Substitutions in a nanobody against Enterocin A Immunity

The target is Enterocin A Immunity from an unclassified Lachnospiraceae bacterium: MNKFKKDTLLPILYDLALDETTQEDERKIIIDAKNRLETGEDFLTTVSKLKGGLMIVSADHILTENVLKLYSELLRQYPKRDIFGLPGGFIV

The starting nanobody, numbered sequentially like the target rather than by an antibody scheme, was: EVQLVESGGGLVQAGGSLRLSCVASGIILNNNILAWYRQPPGNERDWVATIQGDLPVYADSVKGRFTVSRDNAKNTLYLQMNSLEPEDTATYYCWDANRDIWGQGTLVTVSS

Predicted starting complex, target first:
Amino acid sequence: MNKFKKDTLLPILYDLALDETTQEDERKIIIDAKNRLETGEDFLTTVSKLKGGLMIVSADHILTENVLKLYSELLRQYPKRDIFGLPGGFIV
Amino acid sequence: EVQLVESGGGLVQAGGSLRLSCVASGIILNNNILAWYRQPPGNERDWVATIQGDLPVYADSVKGRFTVSRDNAKNTLYLQMNSLEPEDTATYYCWDANRDIWGQGTLVTVSS
Repeated sequence: MNKFKKDTLLPILYDLALDETTQEDERKIIIDAKNRLETGEDFLTTVSKLKGGLMIVSADHILTENVLKLYSELLRQYPKRDIFGLPGGFIV
Repeated sequence: EVQLVESGGGLVQAGGSLRLSCVASGIILNNNILAWYRQPPGNERDWVATIQGDLPVYADSVKGRFTVSRDNAKNTLYLQMNSLEPEDTATYYCWDANRDIWGQGTLVTVSS
């Protein structure tokens, strides 16, 4: 799967937000990420928050199949650890 | 100490099958998000399959040929690979996404 960008991730978030099988706590996180991209928030920051939210949900229950597929691909393309998980590579 | 160890790789002819194992120690794999990745020679790691609990998801290239499963009693993740093709040649890695821990990999070579 090609690396996500705003114009390829945003349609996926729309589809998941509208999918009847998406669980309520998953949907809230997906809608939040969609809204952040639509309002021009930094893409990598949005991806980091999306991953964090889905990680929290995954610790509570099994994700919906399509959400798990998205989450798996986000983790592959944007590993959380490249620089302490901070956008832009800053070290504190 | 927390560790993932892959095994089961080897040389196999096209059309053949292999079953890979990933044994975890120091953790219980329960509902962790676990994945198989593969790295073809000279290329980046590619996602193969993910499982959370008993819910598997697959890359399109392996769907219908590969099956990911888990055995909680043995604390082990499996990848059953059927109808193997030369393009499946790679080092296969297991990954625990919750702990961000990778195994060392097991080499699968599919000959024509």

All structures here were computed, and every binding outcome is a prediction drawn from them rather than a measurement.

The first mutant was Ile33Phe + Asp54Val. In the starting nanobody, which served as the template, Ile33 of CDR1 lay against target Ser58, Leu68 and Tyr71, while Asp54 of CDR2 only grazed target Ile62. The pair was predicted to weaken binding and was dropped. The mutant could not be placed reliably on the target. A phenyl ring may have been too bulky for the space isoleucine filled, although Val54 could also have contributed.

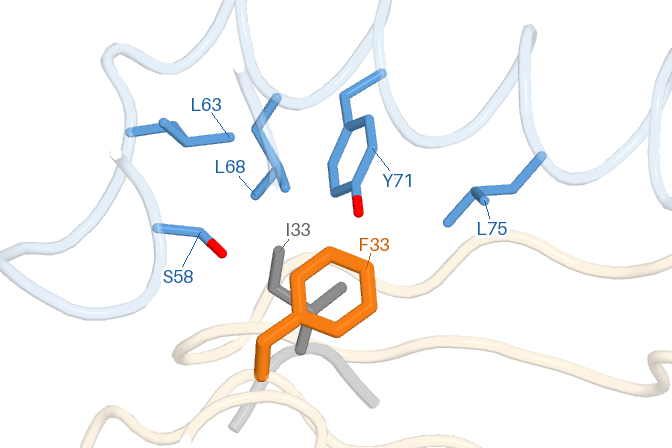
Ile33Phe beside target Ser58, Leu68 and Tyr71, with the old side chain gray, the new one orange and target residues blue. Dashes in these pictures mark polar contacts in a single prediction; the text counts only contacts that most of the models share.

Leu55Ile + Trp95Phe changed CDR2 and CDR3 together. Leu55 had touched target Ile62, Glu65 and Leu68, and Trp95 had rested on target Leu75. This mutant was a better predicted binder and became the template. Ile55 reached only Ile62, while Phe95 kept the Leu75 contact. Nanobody Asn98 now met target Met55, and the backbone of nanobody Arg45 hydrogen-bonded to target Arg76. Less helpfully, nanobody Gln52 lost target Leu68 and nanobody Lys63 came near the like-charged target Lys69. The smaller ring may have let the nanobody settle more closely, but neither substitution was tested alone.

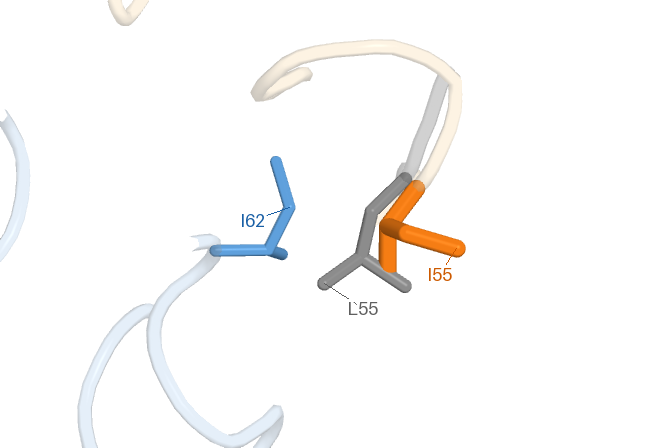
Leu55Ile next to target Ile62, with the old binder laid onto the new pose.

In Val57Ile + Phe95Trp, the residues replaced were a CDR2 valine touching target Glu65, Leu68 and Lys69 and the phenylalanine on target Leu75. The calculation strongly disfavored the result, and no dependable complex emerged. Both side chains grew, so crowding was possible. Still, tryptophan had been accommodated in the starting design, which suggested a problem with the combination.

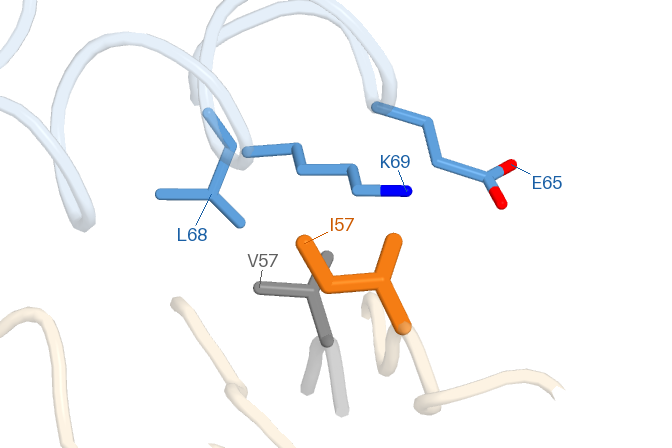
Val57Ile with target Glu65, Leu68 and Lys69.

Ile55Glu + Val57Trp + Phe95Ala altered the template's contact with target Ile62, its contact with the Glu65, Leu68 and Lys69 patch, and its contact with Leu75, respectively. It underperformed badly in silico, leaving the binding mode unresolved. There were several plausible causes: a negative charge near target Glu65, a large indole in valine's space, and little side chain left to cover Leu75.

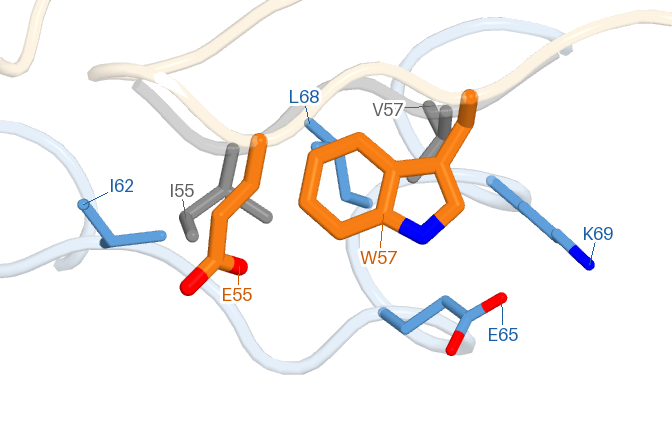
Val57Trp and Ile55Glu with target Ile62, Glu65, Leu68 and Lys69.

Next came Gln52Ala + Phe95Trp + Asp100Gln. Gln52, in CDR2, had hydrogen-bonded to the backbone of target Ser58 and Leu63 and leaned on Ile62. Phe95 had covered target Leu75, and Asp100 of CDR3 had touched target Lys80 and formed a salt bridge with Arg81. Predicted binding fell sharply, and the model offered no trustworthy arrangement. Alanine lacks glutamine's hydrogen-bonding amide and glutamine lacks aspartate's charge, so the mutant probably gave up polar anchors at both ends of the site.

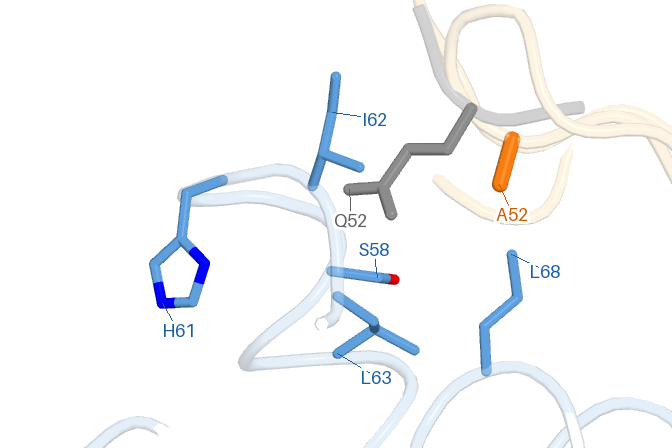
Gln52Ala among target Ser58, His61, Ile62, Leu63 and Leu68.

Thr50Asp + Val57Thr stayed within CDR2. Thr50 had contacted target Leu68 and hydrogen-bonded to Ser72, and Val57 had sat against target Glu65, Leu68 and Lys69. This was a much poorer predicted binder, with no well-defined position on the target. Threonine offers both a hydroxyl and a methyl group, so replacing it at 50 with a carboxylate beside Leu68 may have been costly. The effect of Thr57 could not be separated.

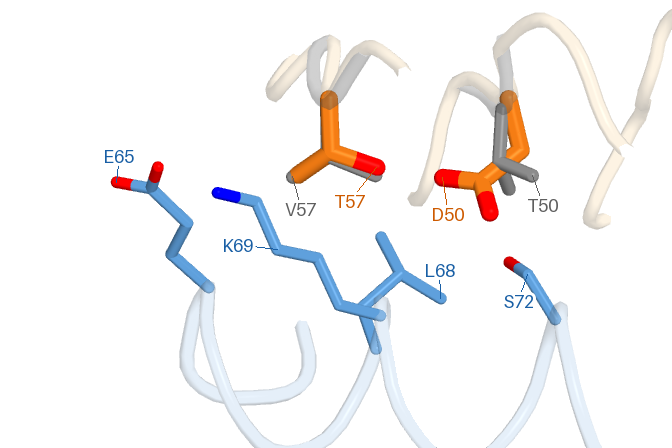
Val57Thr and Thr50Asp with target Glu65, Leu68, Lys69 and Ser72, the variant laid onto the earlier design's pose.

Gln52Leu + Ala97Val replaced the glutamine bonded to the backbone of target Ser58 and Leu63, along with a CDR3 alanine that just brushed target Met55, Tyr71 and Leu75. It was predicted to weaken binding greatly, and its docking was uncertain. Leucine is close to glutamine in size but its side chain cannot hydrogen-bond, which hinted that filling this space was not enough. Val97 may have added crowding.

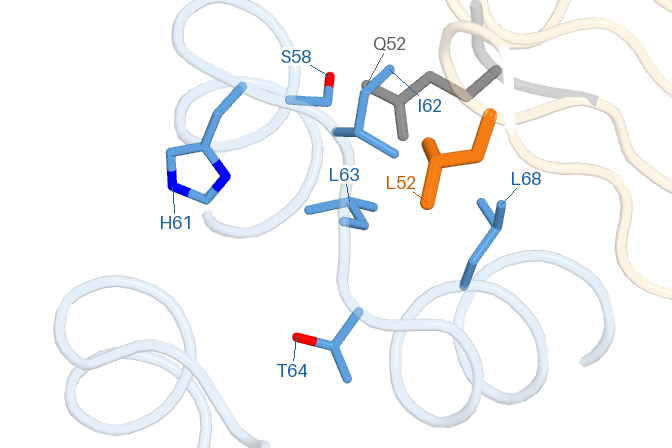
Gln52Leu near target Ser58, His61, Ile62 and Leu63, the variant laid onto the earlier design's pose.

With Ile55Leu + Val57Asp, position 55 returned to its original residue. Ile55 had touched only target Ile62, and Val57 had touched target Glu65, Leu68 and Lys69. The mutant outperformed the template in silico and replaced it. The pose shifted: Leu55 took over Glu65 and Leu68, while Asp57 contacted and hydrogen-bonded to target Ser72. Nanobody Asn31 gained target Ile62. In the framework, Tyr37 moved its hydrogen bond from the backbone of target Ser72 to that of Leu75, and Trp47 met target Arg76 as Tyr37 and Arg45 let go of it. Aspartate was probably tolerated because it found a polar partner while leucine covered Leu68.

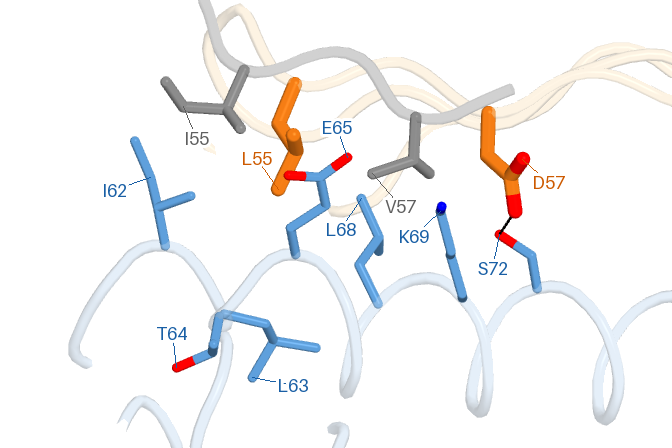
Val57Asp and Ile55Leu with target Ile62, Glu65, Leu68, Lys69 and Ser72.

Leu29Tyr + Asn31Met + Asp57Ile followed. In CDR1, Leu29 had no consistent target contact and Asn31 touched target Ile62, while Asp57 held the hydrogen bond to target Ser72. The calculation favored this mutant, and all three substitutions were carried forward. Tyr29 also made no lasting contact, Met31 spanned target His61 and Ile62, and Ile57 lay against target Glu65, Leu68 and Lys69. Nanobody Tyr37 and Arg45 resumed their earlier interactions, reversing the framework rearrangement, and Ile33 lost target Ser58. Broader nonpolar coverage likely helped, since glutamate and lysine have hydrocarbon stems that an isoleucine can rest on. Ile57 had fared badly alongside Ile55 and Trp95, so its value seemed to depend on context.

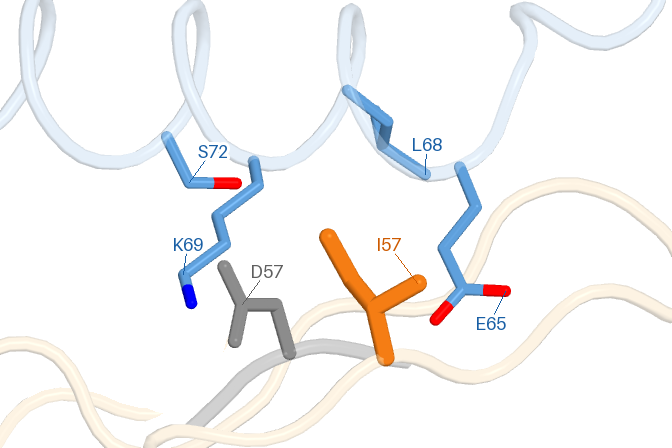
Asp57Ile with target Glu65, Leu68, Lys69 and Ser72.

Phe95Lys + Ala97Ile changed the CDR3 ring on target Leu75 and the alanine skimming target Met55, Tyr71 and Leu75. It was a poorer predicted binder and was not kept. Lys95 hydrogen-bonded to the Leu75 backbone, Ile97 pressed against target Tyr71, Ser72 and Leu75, and nanobody Asn98 gained hydrogen bonds to target Ser58 and Tyr71. However, the salt bridge between nanobody Asp60 and target Lys69 disappeared. The added contacts apparently did not repay the loss of that pairing and of the aromatic ring.

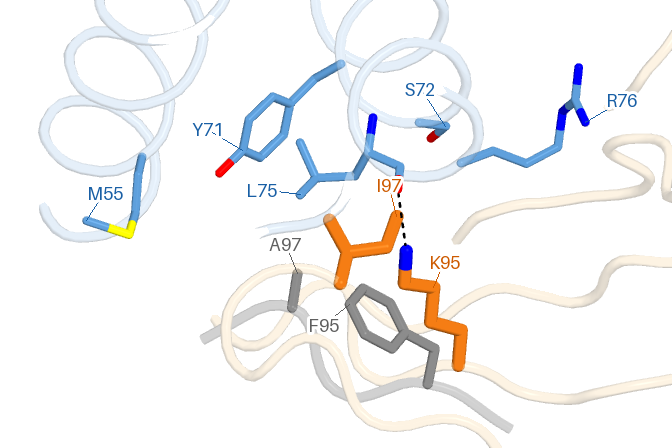
Ala97Ile and Phe95Lys with target Met55, Tyr71, Ser72, Leu75 and Arg76.

In Leu55Met + Ile57Lys + Asn98Ile, the outgoing leucine had touched target Ile62 and Leu68, the isoleucine target Glu65, Leu68 and Lys69, and the asparagine target Met55. The mutant was heavily disfavored by the calculation, which did not settle on a credible complex. Lys57 could have been repelled by target Lys69, though Glu65 was also nearby and the other substitutions remained suspects.

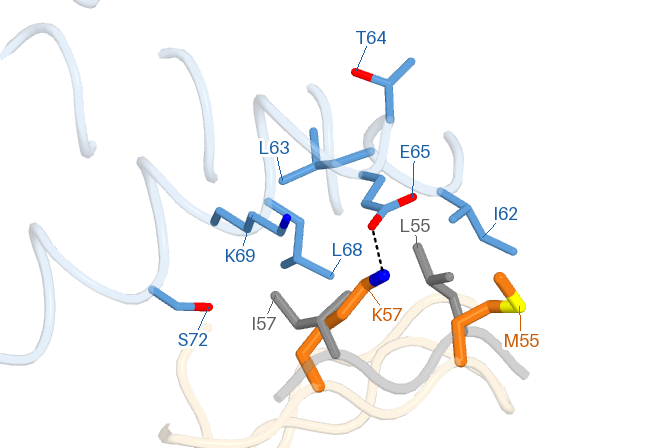
Ile57Lys and Leu55Met with target Ile62, Glu65, Leu68 and Lys69.

Ala97Trp + Asp100Trp put indoles into CDR3, where Ala97 had lightly touched target Met55, Tyr71 and Leu75 and Asp100 had lain against target Lys80. It underperformed the template by a wide margin in silico. Trp97 contacted target Leu68, Tyr71, Ser72 and Leu75. Trp100 reached target Leu75, Pro79, Arg81 and Pro87 and hydrogen-bonded to the Pro79 backbone, while nanobody Asn98 lost target Met55. These contacts did not explain so large a drop, although removing an acid from a basic region may have mattered.

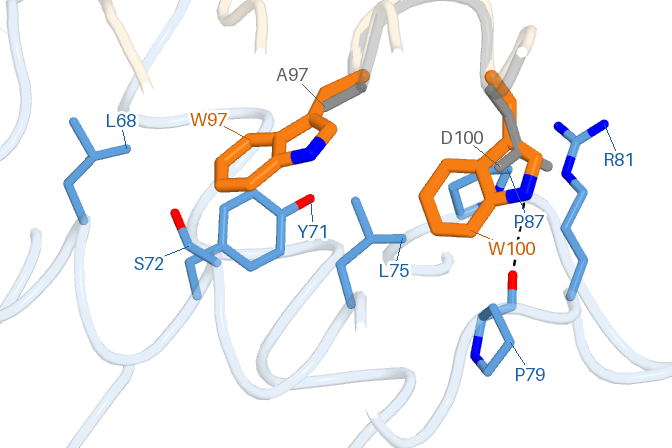
Ala97Trp and Asp100Trp with target Leu68, Tyr71, Ser72, Leu75, Pro79, Arg81 and Pro87.

For Asp54Pro + Ile57Asn + Phe95Val, the template had Asp54 grazing target Ile62, Ile57 on target Glu65, Leu68 and Lys69, and Phe95 on target Leu75. Binding was predicted to be far weaker. Pro54 remained marginal, Asn57 kept only Leu68, and Val95 made no persistent contact. The nanobody's Asp60 salt bridge to target Lys69 also went. Its Ile33 gained target Ser58 and Leu63, and its Ala97 backbone bonded to target Tyr71, but this presumably could not offset the thinner coverage at 57 and 95.

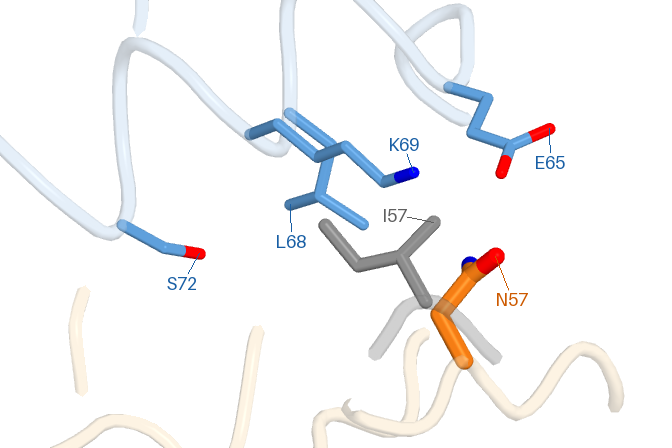
Ile57Asn with target Glu65, Leu68, Lys69 and Ser72.

Ile33Tyr + Ile57Leu exchanged two isoleucines, the first touching target Leu68 and Tyr71 and the second target Glu65, Leu68 and Lys69. The result was a far poorer predicted binder that could not be docked convincingly. As with Phe33, an aromatic ring may not have fitted, though leucine's different branching at 57 could have played a part.

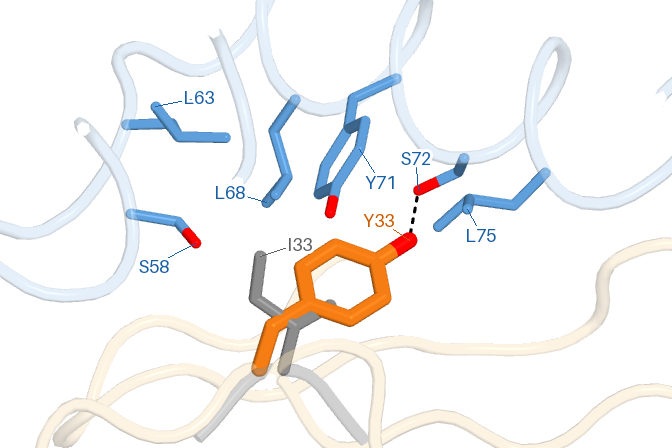
Ile33Tyr among target Ser58, Leu63, Leu68, Tyr71, Ser72 and Leu75.

Ile33Met + Gln52Val + Leu55Gln involved neighboring contacts. Ile33 had met target Leu68 and Tyr71, Gln52 had bonded to the backbone of target Ser58, His61 and Leu63 and touched Ile62, and Leu55 had bridged target Ile62 and Leu68. The calculation strongly disfavored the mutant and gave no reliable structure for the complex. Losing the Gln52 hydrogen bonds was again a likely cause, perhaps compounded by reshaping the nonpolar surface around Leu68.

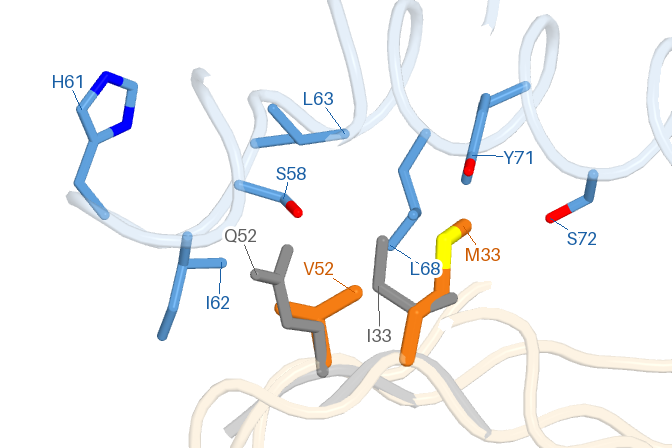
Ile33Met and Gln52Val with target Ser58, His61, Ile62, Leu63, Leu68 and Tyr71, the variant laid onto the earlier design's pose.

Ile33Thr + Phe95Leu shrank the side chain on target Leu68 and Tyr71 and the one on target Leu75. It was predicted to weaken binding substantially. Thr33 only skimmed target Ser58 and Leu68, while Leu95 still reached Leu75. Nanobody Asp100 gained a salt bridge to target Lys51 and a hydrogen bond to the Lys80 backbone, but nanobody Asp60 and Asn98 lost target Lys69 and Met55. Threonine was probably too small and polar to stand in for isoleucine, with Leu95 possibly sharing the blame.

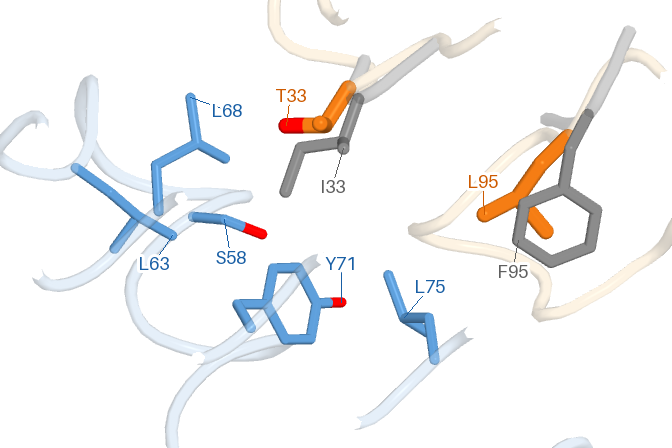
Ile33Thr and Phe95Leu with target Ser58, Leu63, Leu68, Tyr71 and Leu75.

The best design overall was the template from the ninth mutant, which differed from the start by Leu29Tyr + Asn31Met + Val57Ile + Trp95Phe. It was a far better predicted binder than the starting nanobody, with a confidently modelled interface.

Its sequence was: EVQLVESGGGLVQAGGSLRLSCVASGIIYNMNILAWYRQPPGNERDWVATIQGDLPIYADSVKGRFTVSRDNAKNTLYLQMNSLEPEDTATYYCFDANRDIWGQGTLVTVSS

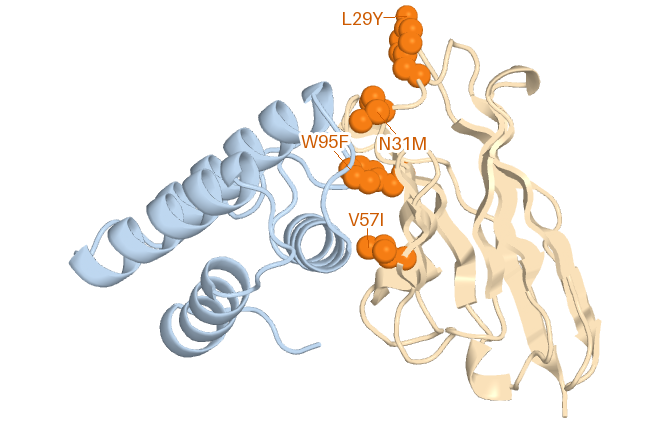
The whole final complex, with the target pale blue, the binder pale orange and side chains that differ from the start as orange spheres.

For this target, the predictions favored well-fitted nonpolar side chains on the helical face around Leu68, Tyr71 and Leu75. On the nanobody, that meant isoleucine at 33, leucine at 55, isoleucine at 57 and phenylalanine at 95, with methionine at 31 over the target's His61 and Ile62. Position 57 also accepted aspartate in a shifted pose. The favored polar anchors were nanobody Gln52 on the backbone of target Ser58, His61 and Leu63, Thr50 on target Ser72, and Asp60 on target Lys69. Framework Tyr37, Arg45 and Trp47 engaged the stretch from target Lys69 to Arg76, while nanobody Asn98 and Asp100 met target Met55 and Lys80.

The calculations disfavored mutants that replaced Ile33 or Gln52, enlarged Ala97, removed the acid at 100, or swapped Phe95 for anything else tried, even when new contacts appeared. Since every mutant combined substitutions, these were patterns across designs rather than isolated effects of single residues.